# Mutational analysis of an antibody Fv designed against a teleost MPN domain-containing protein

Target sequence: MSEVELSCLAYVKMYLHASLFPRSSVNGLLLSSSLEEGSVCVTDCVPLLHSHLPLAMISQLALTQVDVWCSQTQQRIVGYYQANACLSNSSPTPVAFKMAEKIVEHYSNAVLLMIEGRKMSSGYRVPPIVVYEHKDSRWTLKDKHKIMLRQWEETRSIADQLLKSNDHTILVDFDSHLDDITKDWTNQKLNAKIMELASPANGNM

Starting Fv: VH: EVQLVQSGAEVKKPGESLRISCKGSGYTFTKYYISWVRQMPGKGLEWMGRIYPSNSKTNYSPSFQGHVTLSADKSISTAYLQWSSLKASDTAIYYCARLTPSIFEPMDSWGQGTLVTVSS VL: DIQMTQSPSSLSASVGDRVTITCRASQSVFYGLNWYQQKPGKAPKLLIYAAYYLQSGVPSRFSGRLSGTDFTLTISSLQPEDFATYYCQQSYSRPYTFGQGTKVEIK

Modelled complex:
Amino acid sequence: MSEVELSCLAYVKMYLHASLFPRSSVNGLLLSSSLEEGSVCVTDCVPLLHSHLPLAMISQLALTQVDVWCSQTQQRIVGYYQANACLSNSSPTPVAFKMAEKIVEHYSNAVLLMIEGRKMSSGYRVPPIVVYEHKDSRWTLKDKHKIMLRQWEETRSIADQLLKSNDHTILVDFDSHLDDITKDWTNQKLNAKIMELASPANGNM
Amino acid sequence: EVQLVQSGAEVKKPGESLRISCKGSGYTFTKYYISWVRQMPGKGLEWMGRIYPSNSKTNYSPSFQGHVTLSADKSISTAYLQWSSLKASDTAIYYCARLTPSIFEPMDSWGQGTLVTVSS
Amino acid sequence: DIQMTQSPSSLSASVGDRVTITCRASQSVFYGLNWYQQKPGKAPKLLIYAAYYLQSGVPSRFSGRLSGTDFTLTISSLQPEDFATYYCQQSYSRPYTFGQGTKVEIK
């Protein structure tokens, strides 16, 4: 089965990224530490930009630094995500295709993920995302049944809780790192908080 | 330890077919691209193409498109380079190399090379 | 195709010398450049990837640098085992292309 699985960590970070910059387009990279036959397992993401996404030079710098960090941490860039500023339009833009094309050149199972901004505010039961796969030199929409987010209800609850408590302001994207190099674009602090909330034994009292 | 072990030297005549092999061990074979690189006698290195063994997807250098075929048998962790009709100009050493899972795809492990001699 | 032009094509140097090899790309490859060392009768060996980063097990006397489309490999203090041919290779855009090589010989 050519399924795409999203971890709690990856989804929550994408959701918080889009929520942190609700009037801007945002983008980022999808990572995997667990490459399995016949599926793409997205285990984490790296928020990249929230301003002027078409700037290719900044995107190439970010790709390089994320790629090297992935090599050092036994991860791989497996895709790209974007949320458009216009909430009613979740179609990939030219910049999204350009970035996804670069990734698929080096990982043939790469995915392009678009966040459905209109559905983020609806409290909808299904994840507000669509995924494209690269097939026959084109990006085609992947069937919803092949997109798996295990424990979706718990994942949604964690995302809403962090947003409500303003913990999403901890999130650092690469844009913010360029303004202040002391900010950790790997988000180890935020990752630890998400993982603590996702643990079945967490807060076992 | 990561190893790529190639099949032995070959002596062929123009027009003959040939398939040489590259067997990977010490790592998960299906997680890495395999590239093939040609080195003609006394010359530099030329990238020929690559294959992703998991799905058999290939990319060829235009210089080799239609002249060679790349394949893999993931059940035995082996990649292949094949000619349907050799030319004298195919005389060279052929290396297989594993690509690091990276957007910059460095060739982090290389086979020992296979000398192919094509003479009339 | 992206052409990679190495200079010099060969050089003679003594043990302890600082050696610099230059590779110029015909168009931007950003950080997508790798360096390899090849000794006679042996397969190439990865030294540096993504223009800057040393492969595991490579001595710290090797370093990489870029400026625009110009890339340099520097050996800060040449050792006897460093006499070899060095290749740059861009991996930014297919087909991947190598420089013609730089042979480093003992003086």

The target was an MPN domain-containing protein from teleost fish, possibly a single domain of it. All structures and binding effects were predicted rather than measured, and may be mistaken. Numbering runs sequentially along each chain, without an antibody scheme, and binder residues are labelled heavy or light.

The site centred on two helical stretches of the target, M57 to Q72 and K102 to H106. In the starting model, heavy I103 of CDR-H3 lay between them, with heavy S102 and F104 against the first. Light F30, Y31 and Y53 also lined the first stretch, while light Y92 and R94 and heavy R50 met the second. CDR-H1 reached the target loop at L35 to E37.

## 1. Heavy S54N/I103L and light Y31D

When the binder carried heavy S54N/I103L and light Y31D, its predicted affinity fell sharply. Heavy I103 had rested against target L63, D67 and H106, with backbone hydrogen bonds to D67 and H106. Light Y31 had covered target T64, whereas heavy S54 only grazed target E37. The mutant could not be placed reliably on the target. Altered branching at heavy 103 or a charge replacing the light-chain ring may have been responsible, but the effects were inseparable. The starting design was retained.

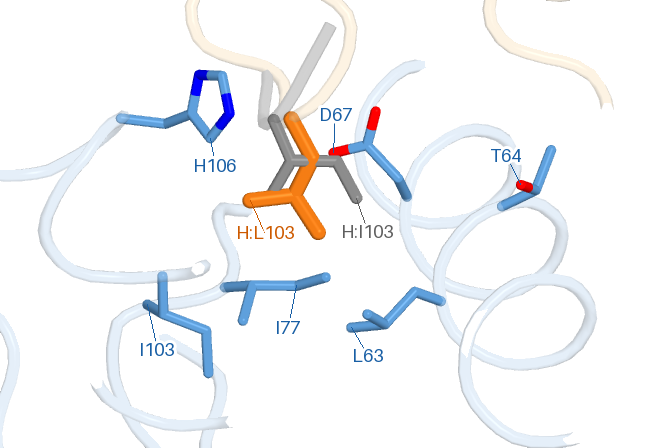
Heavy I103L, with the old side chain gray, the new one orange, and target L63, T64, D67, I77, I103 and H106 blue. Here and below, any dashes link polar atoms that lie close in one sampled model; the text counts only contacts that most of the models share.

## 2. Heavy F104I and light F30V

Relative to the best design so far, heavy F104I with light F30V greatly lowered computed affinity. Heavy F104 had lain against target T64 and D67, and light F30 against target M57 and Q60. No dependable model of the new complex emerged. Both replacements were hydrophobic but smaller, suggesting that at least one position needed a broad ring to cover the helix.

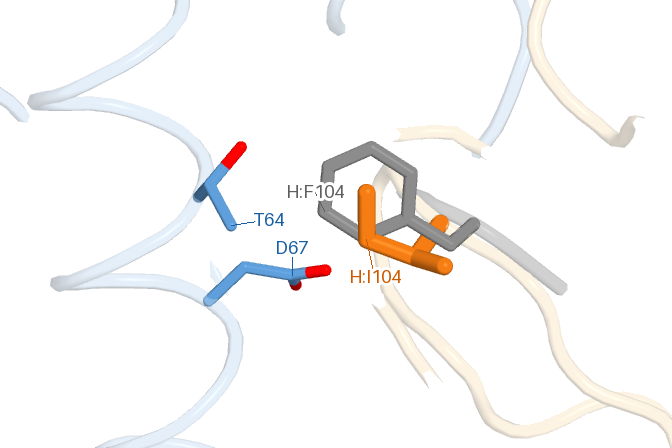
Heavy F104I beside target T64 and D67.

## 3. Light R94L

Light R94L was assessed next, and the predicted verdict was a large loss. This CDR-L3 arginine had leaned on target E105 and hydrogen-bonded to its backbone. Leucine offers neither a side-chain donor nor a positive charge to complement glutamate, which probably explained the loss, although the mutant's own contacts remained uncertain.

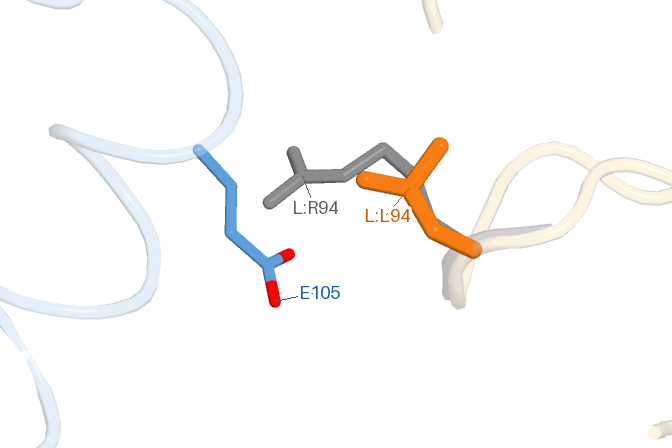
Light R94L beside target E105.

## 4. Heavy S102V/F104Y and light F30L

With heavy S102V/F104Y and light F30L in place, expected affinity dropped steeply. Valine removed the hydroxyl through which heavy S102 had bonded to target D67. Tyrosine added a hydroxyl to the ring beside target T64 and D67, and leucine replaced the ring over target M57 and Q60. The binding orientation became uncertain, and no single mutation could be blamed.

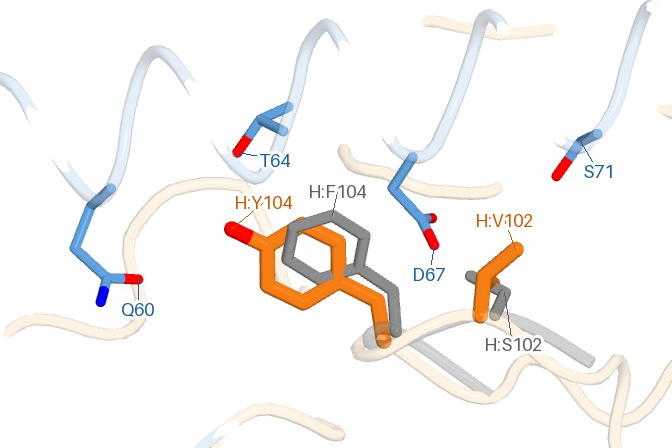
Heavy S102V/F104Y, superimposed on the earlier design's pose, with target Q60, T64, D67 and S71.

## 5. Heavy Y33W/K57R/S102M

Against the best design so far, still the starting Fv, heavy Y33W/K57R/S102M raised predicted affinity. Heavy M102 exchanged the serine's hydrogen bond for packing across target D67, V68 and S71. Heavy K57 had only brushed target S108 and H134, but arginine bonded to the backbone of target V104. Heavy W33 lost the tyrosine's bond to the target S108 backbone and lightly touched target E105 and H106.

Nearby, heavy I103 gained contact with target K102 and I103, and heavy F104 with target L63. The salt bridge from heavy K74 to target E37 disappeared, as did the packing of heavy P101 against target R76. Closer seating of CDR-H3 may have outweighed these losses, although no mutation was tested alone. All three were carried forward.

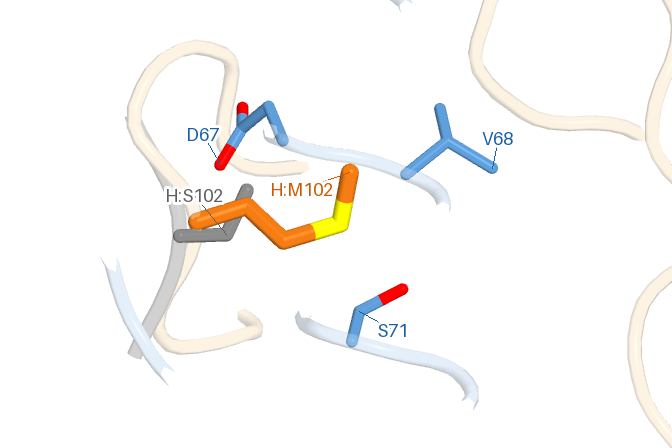
Heavy S102M beside target D67, V68 and S71.

## 6. Heavy I103D

For heavy I103D, the computed verdict was a severe loss. The isoleucine had nestled among target L63, D67, K102, I103 and H106. No reliable arrangement was found for the mutant, but aspartate would have removed nonpolar bulk and brought a negative charge into a partly hydrophobic pocket beside target D67. Both changes were plausibly costly.

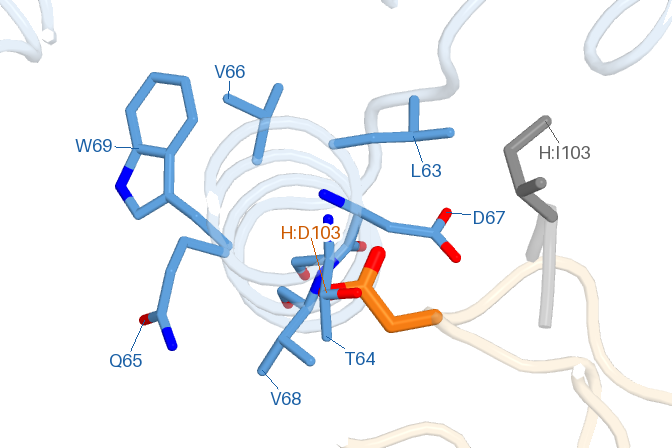
Heavy I103D, superimposed on the earlier design's pose, with target L63 through W69.

## 7. Heavy R50N/N55Q/M102F

When heavy R50N/N55Q/M102F was introduced, modelled affinity fell far below that of the best design so far. Heavy R50 had bonded to the backbone of target E105, heavy N55 had skimmed target S108, and heavy M102 had spanned target D67, V68 and S71. The new contacts could not be established. Asparagine may have been too short to replace arginine, or phenylalanine too rigid to replace methionine.

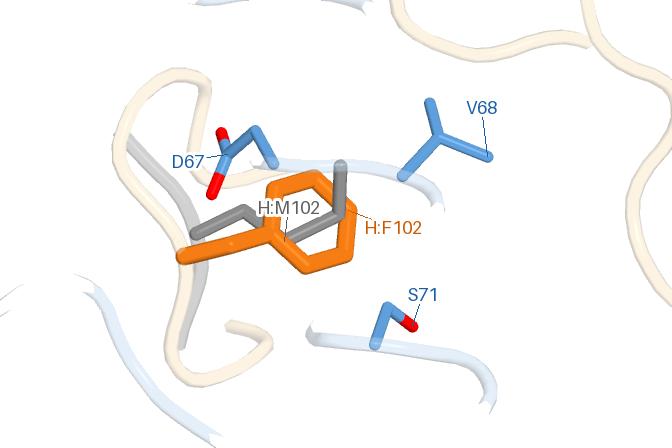
Heavy M102F beside target D67, V68 and S71.

## 8. Light F30I/A50L/R94D

Compared with the best design so far, light F30I/A50L/R94D sharply reduced predicted affinity. Light R94 had by then formed a salt bridge with target E105, which aspartate would have turned into repulsion. The mutant also lost the ring over target M57 and Q60, and added bulk where light A50 had just reached target T64 and V68. Its placement was unresolved. The result agreed with light R94L without isolating the charge reversal.

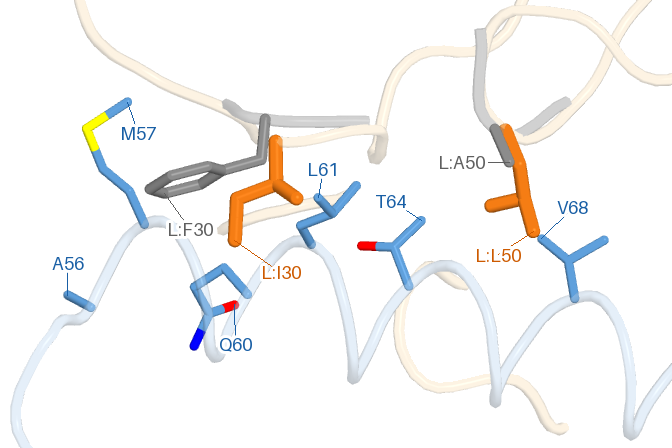
Light F30I/A50L, superimposed on the earlier design's pose, with target A56, M57, Q60, L61, T64 and V68.

## 9. Heavy I103T and light Y31N/A50Q

Heavy I103T was evaluated with light Y31N/A50Q, and the prediction was a large loss. Threonine kept isoleucine's branching but was smaller and more polar, probably a poor match for the pocket between the helices. However, light Y31 had covered target L61 and T64, and light A50 had sat close to target T64 and V68, so either light-chain mutation could have contributed. The modelled complex was too uncertain to interpret.

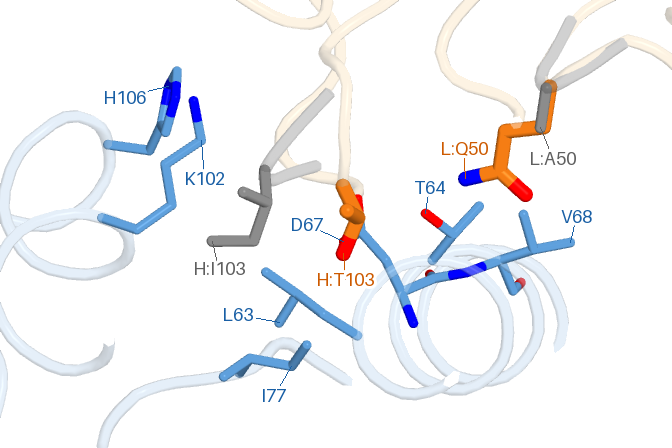
Heavy I103T and light A50Q, superimposed on the earlier design's pose, with target L63, T64, D67, V68, I77, K102 and H106.

## 10. Heavy Y52H/E105Q

Once the binder carried heavy Y52H/E105Q, its predicted affinity rose. Neither tyrosine nor histidine at heavy 52, in CDR-H2, touched the target consistently. Heavy E105 in CDR-H3 had hydrogen-bonded to target H106, whereas glutamine only grazed it, and heavy W33 now settled against that histidine. Removing a charge at the interface may have eased its burial, but the contacts did not clearly explain the gain or apportion it. Both mutations were kept.

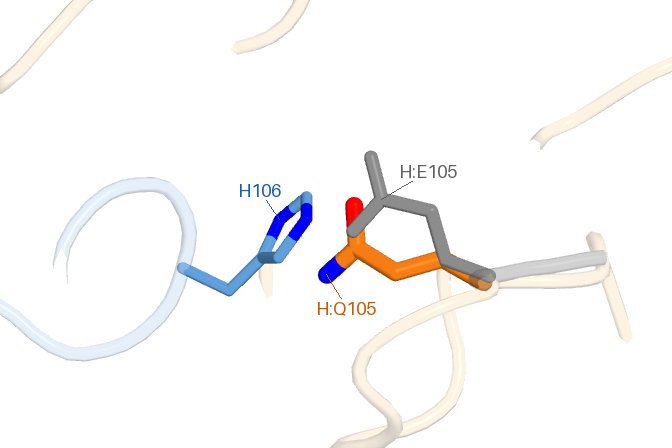
Heavy E105Q beside target H106.

## 11. Light Y92R

With the best design so far as the baseline, light Y92R greatly lowered expected affinity. The tyrosine's backbone had hydrogen-bonded to target K102, whereas arginine placed a positive charge near that lysine. Packing was also lost between heavy W33 and target H106, and between heavy F104 and target L63. Repulsion, together with removal of the ring, may therefore have disturbed the wider interface.

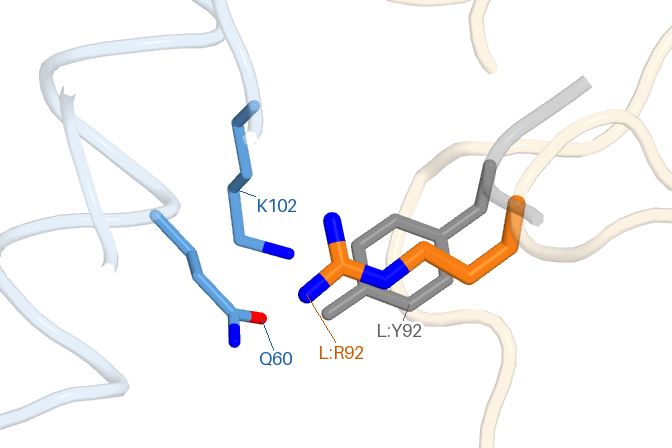
Light Y92R beside target Q60 and K102.

## 12. Heavy P101Q

Heavy P101Q was assessed, and the computed verdict was a gain. Proline and glutamine both lay against target R76, on a strand, so the contacts offered no explanation. Glutamine may have relaxed the CDR-H3 backbone or better suited its polar neighbour. The mutation was carried forward.

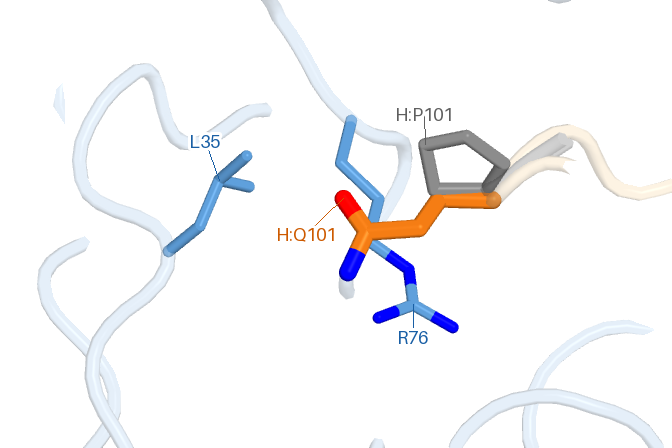
Heavy P101Q beside target L35 and R76.

## 13. Heavy S54M

When the binder carried heavy S54M, its predicted affinity held roughly steady. This CDR-H2 serine had scarcely reached target E37, and methionine made fuller contact with it. A nonpolar side chain against a charged loop residue presumably offered little benefit, and the mutation was not retained.

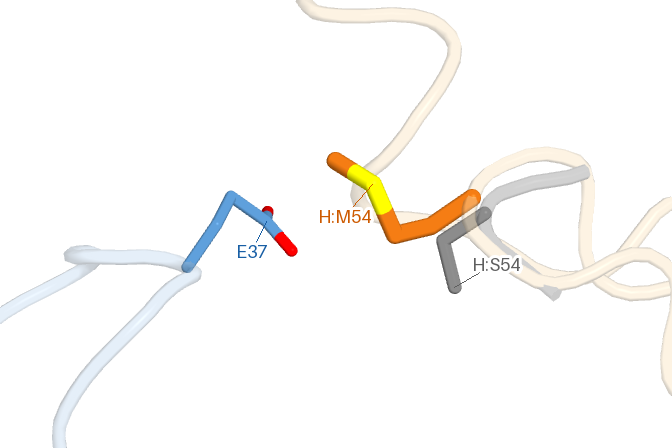
Heavy S54M beside target E37.

## 14. Heavy Q101I/I103S and light Y92Q

Set against the best design so far, heavy Q101I/I103S with light Y92Q lowered computed affinity drastically. Heavy I103 had filled the pocket formed by target L63, D67, I77, K102, I103 and H106, which serine would probably have left largely empty. Heavy Q101 had adjoined target R76. Light Y92 had by then come to rest against target Q60 and hydrogen-bond to it, while keeping its backbone bond to target K102. No trustworthy complex was obtained, and the three effects could not be separated.

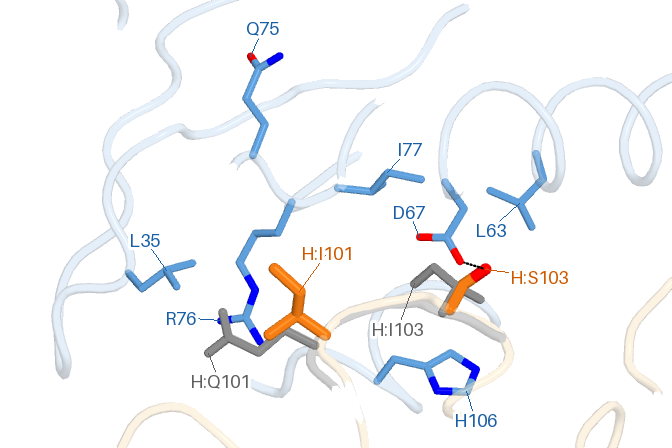
Heavy Q101I/I103S among target L35, L63, D67, Q75, R76, I77 and H106.

## The final design and the preferences of the site

The best design overall was mutant 12, which carried heavy Y33W/Y52H/K57R/P101Q/S102M/E105Q and an unchanged light chain. It was predicted to bind far better than the starting Fv, with a confidently modelled interface.

Final Fv: VH: EVQLVQSGAEVKKPGESLRISCKGSGYTFTKYWISWVRQMPGKGLEWMGRIHPSNSRTNYSPSFQGHVTLSADKSISTAYLQWSSLKASDTAIYYCARLTQMIFQPMDSWGQGTLVTVSS VL: DIQMTQSPSSLSASVGDRVTITCRASQSVFYGLNWYQQKPGKAPKLLIYAAYYLQSGVPSRFSGRLSGTDFTLTISSLQPEDFATYYCQQSYSRPYTFGQGTKVEIK

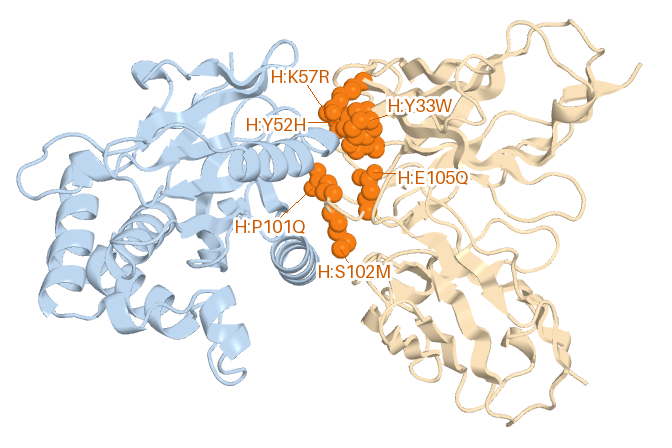
The whole final complex, with the target pale blue, the binder pale orange and side chains that differ from the start as orange spheres.

The predictions favoured a hydrophobic CDR-H3 tip: flexible methionine at heavy 102, isoleucine in the pocket at heavy 103 and phenylalanine at heavy 104, with the loop's backbone bonding to target D67. Every mutant that replaced heavy I103 fared far worse, although only aspartate was tested alone. Glutamine was preferred to proline at heavy 101.

Around target V104 to H106, the favoured design presented long hydrogen-bond donors, namely arginines at heavy 50, heavy 57 and light 94, together with tryptophan at heavy 33. Of these, only light R94 was examined in isolation, and heavy H52 and Q105 were likewise supported only as a pair. Aromatic residues at light 30, 31, 53 and 92 covered the target helix from M57 to Q72, although light 30 and 31 were varied only in combinations, and light 53 never.

The predictions argued against placing like charges beside target D67, K102 or E105, stripping the charge from light 94, or shrinking the central nonpolar side chains. Extra hydrophobic contact with target E37 brought no clear predicted benefit.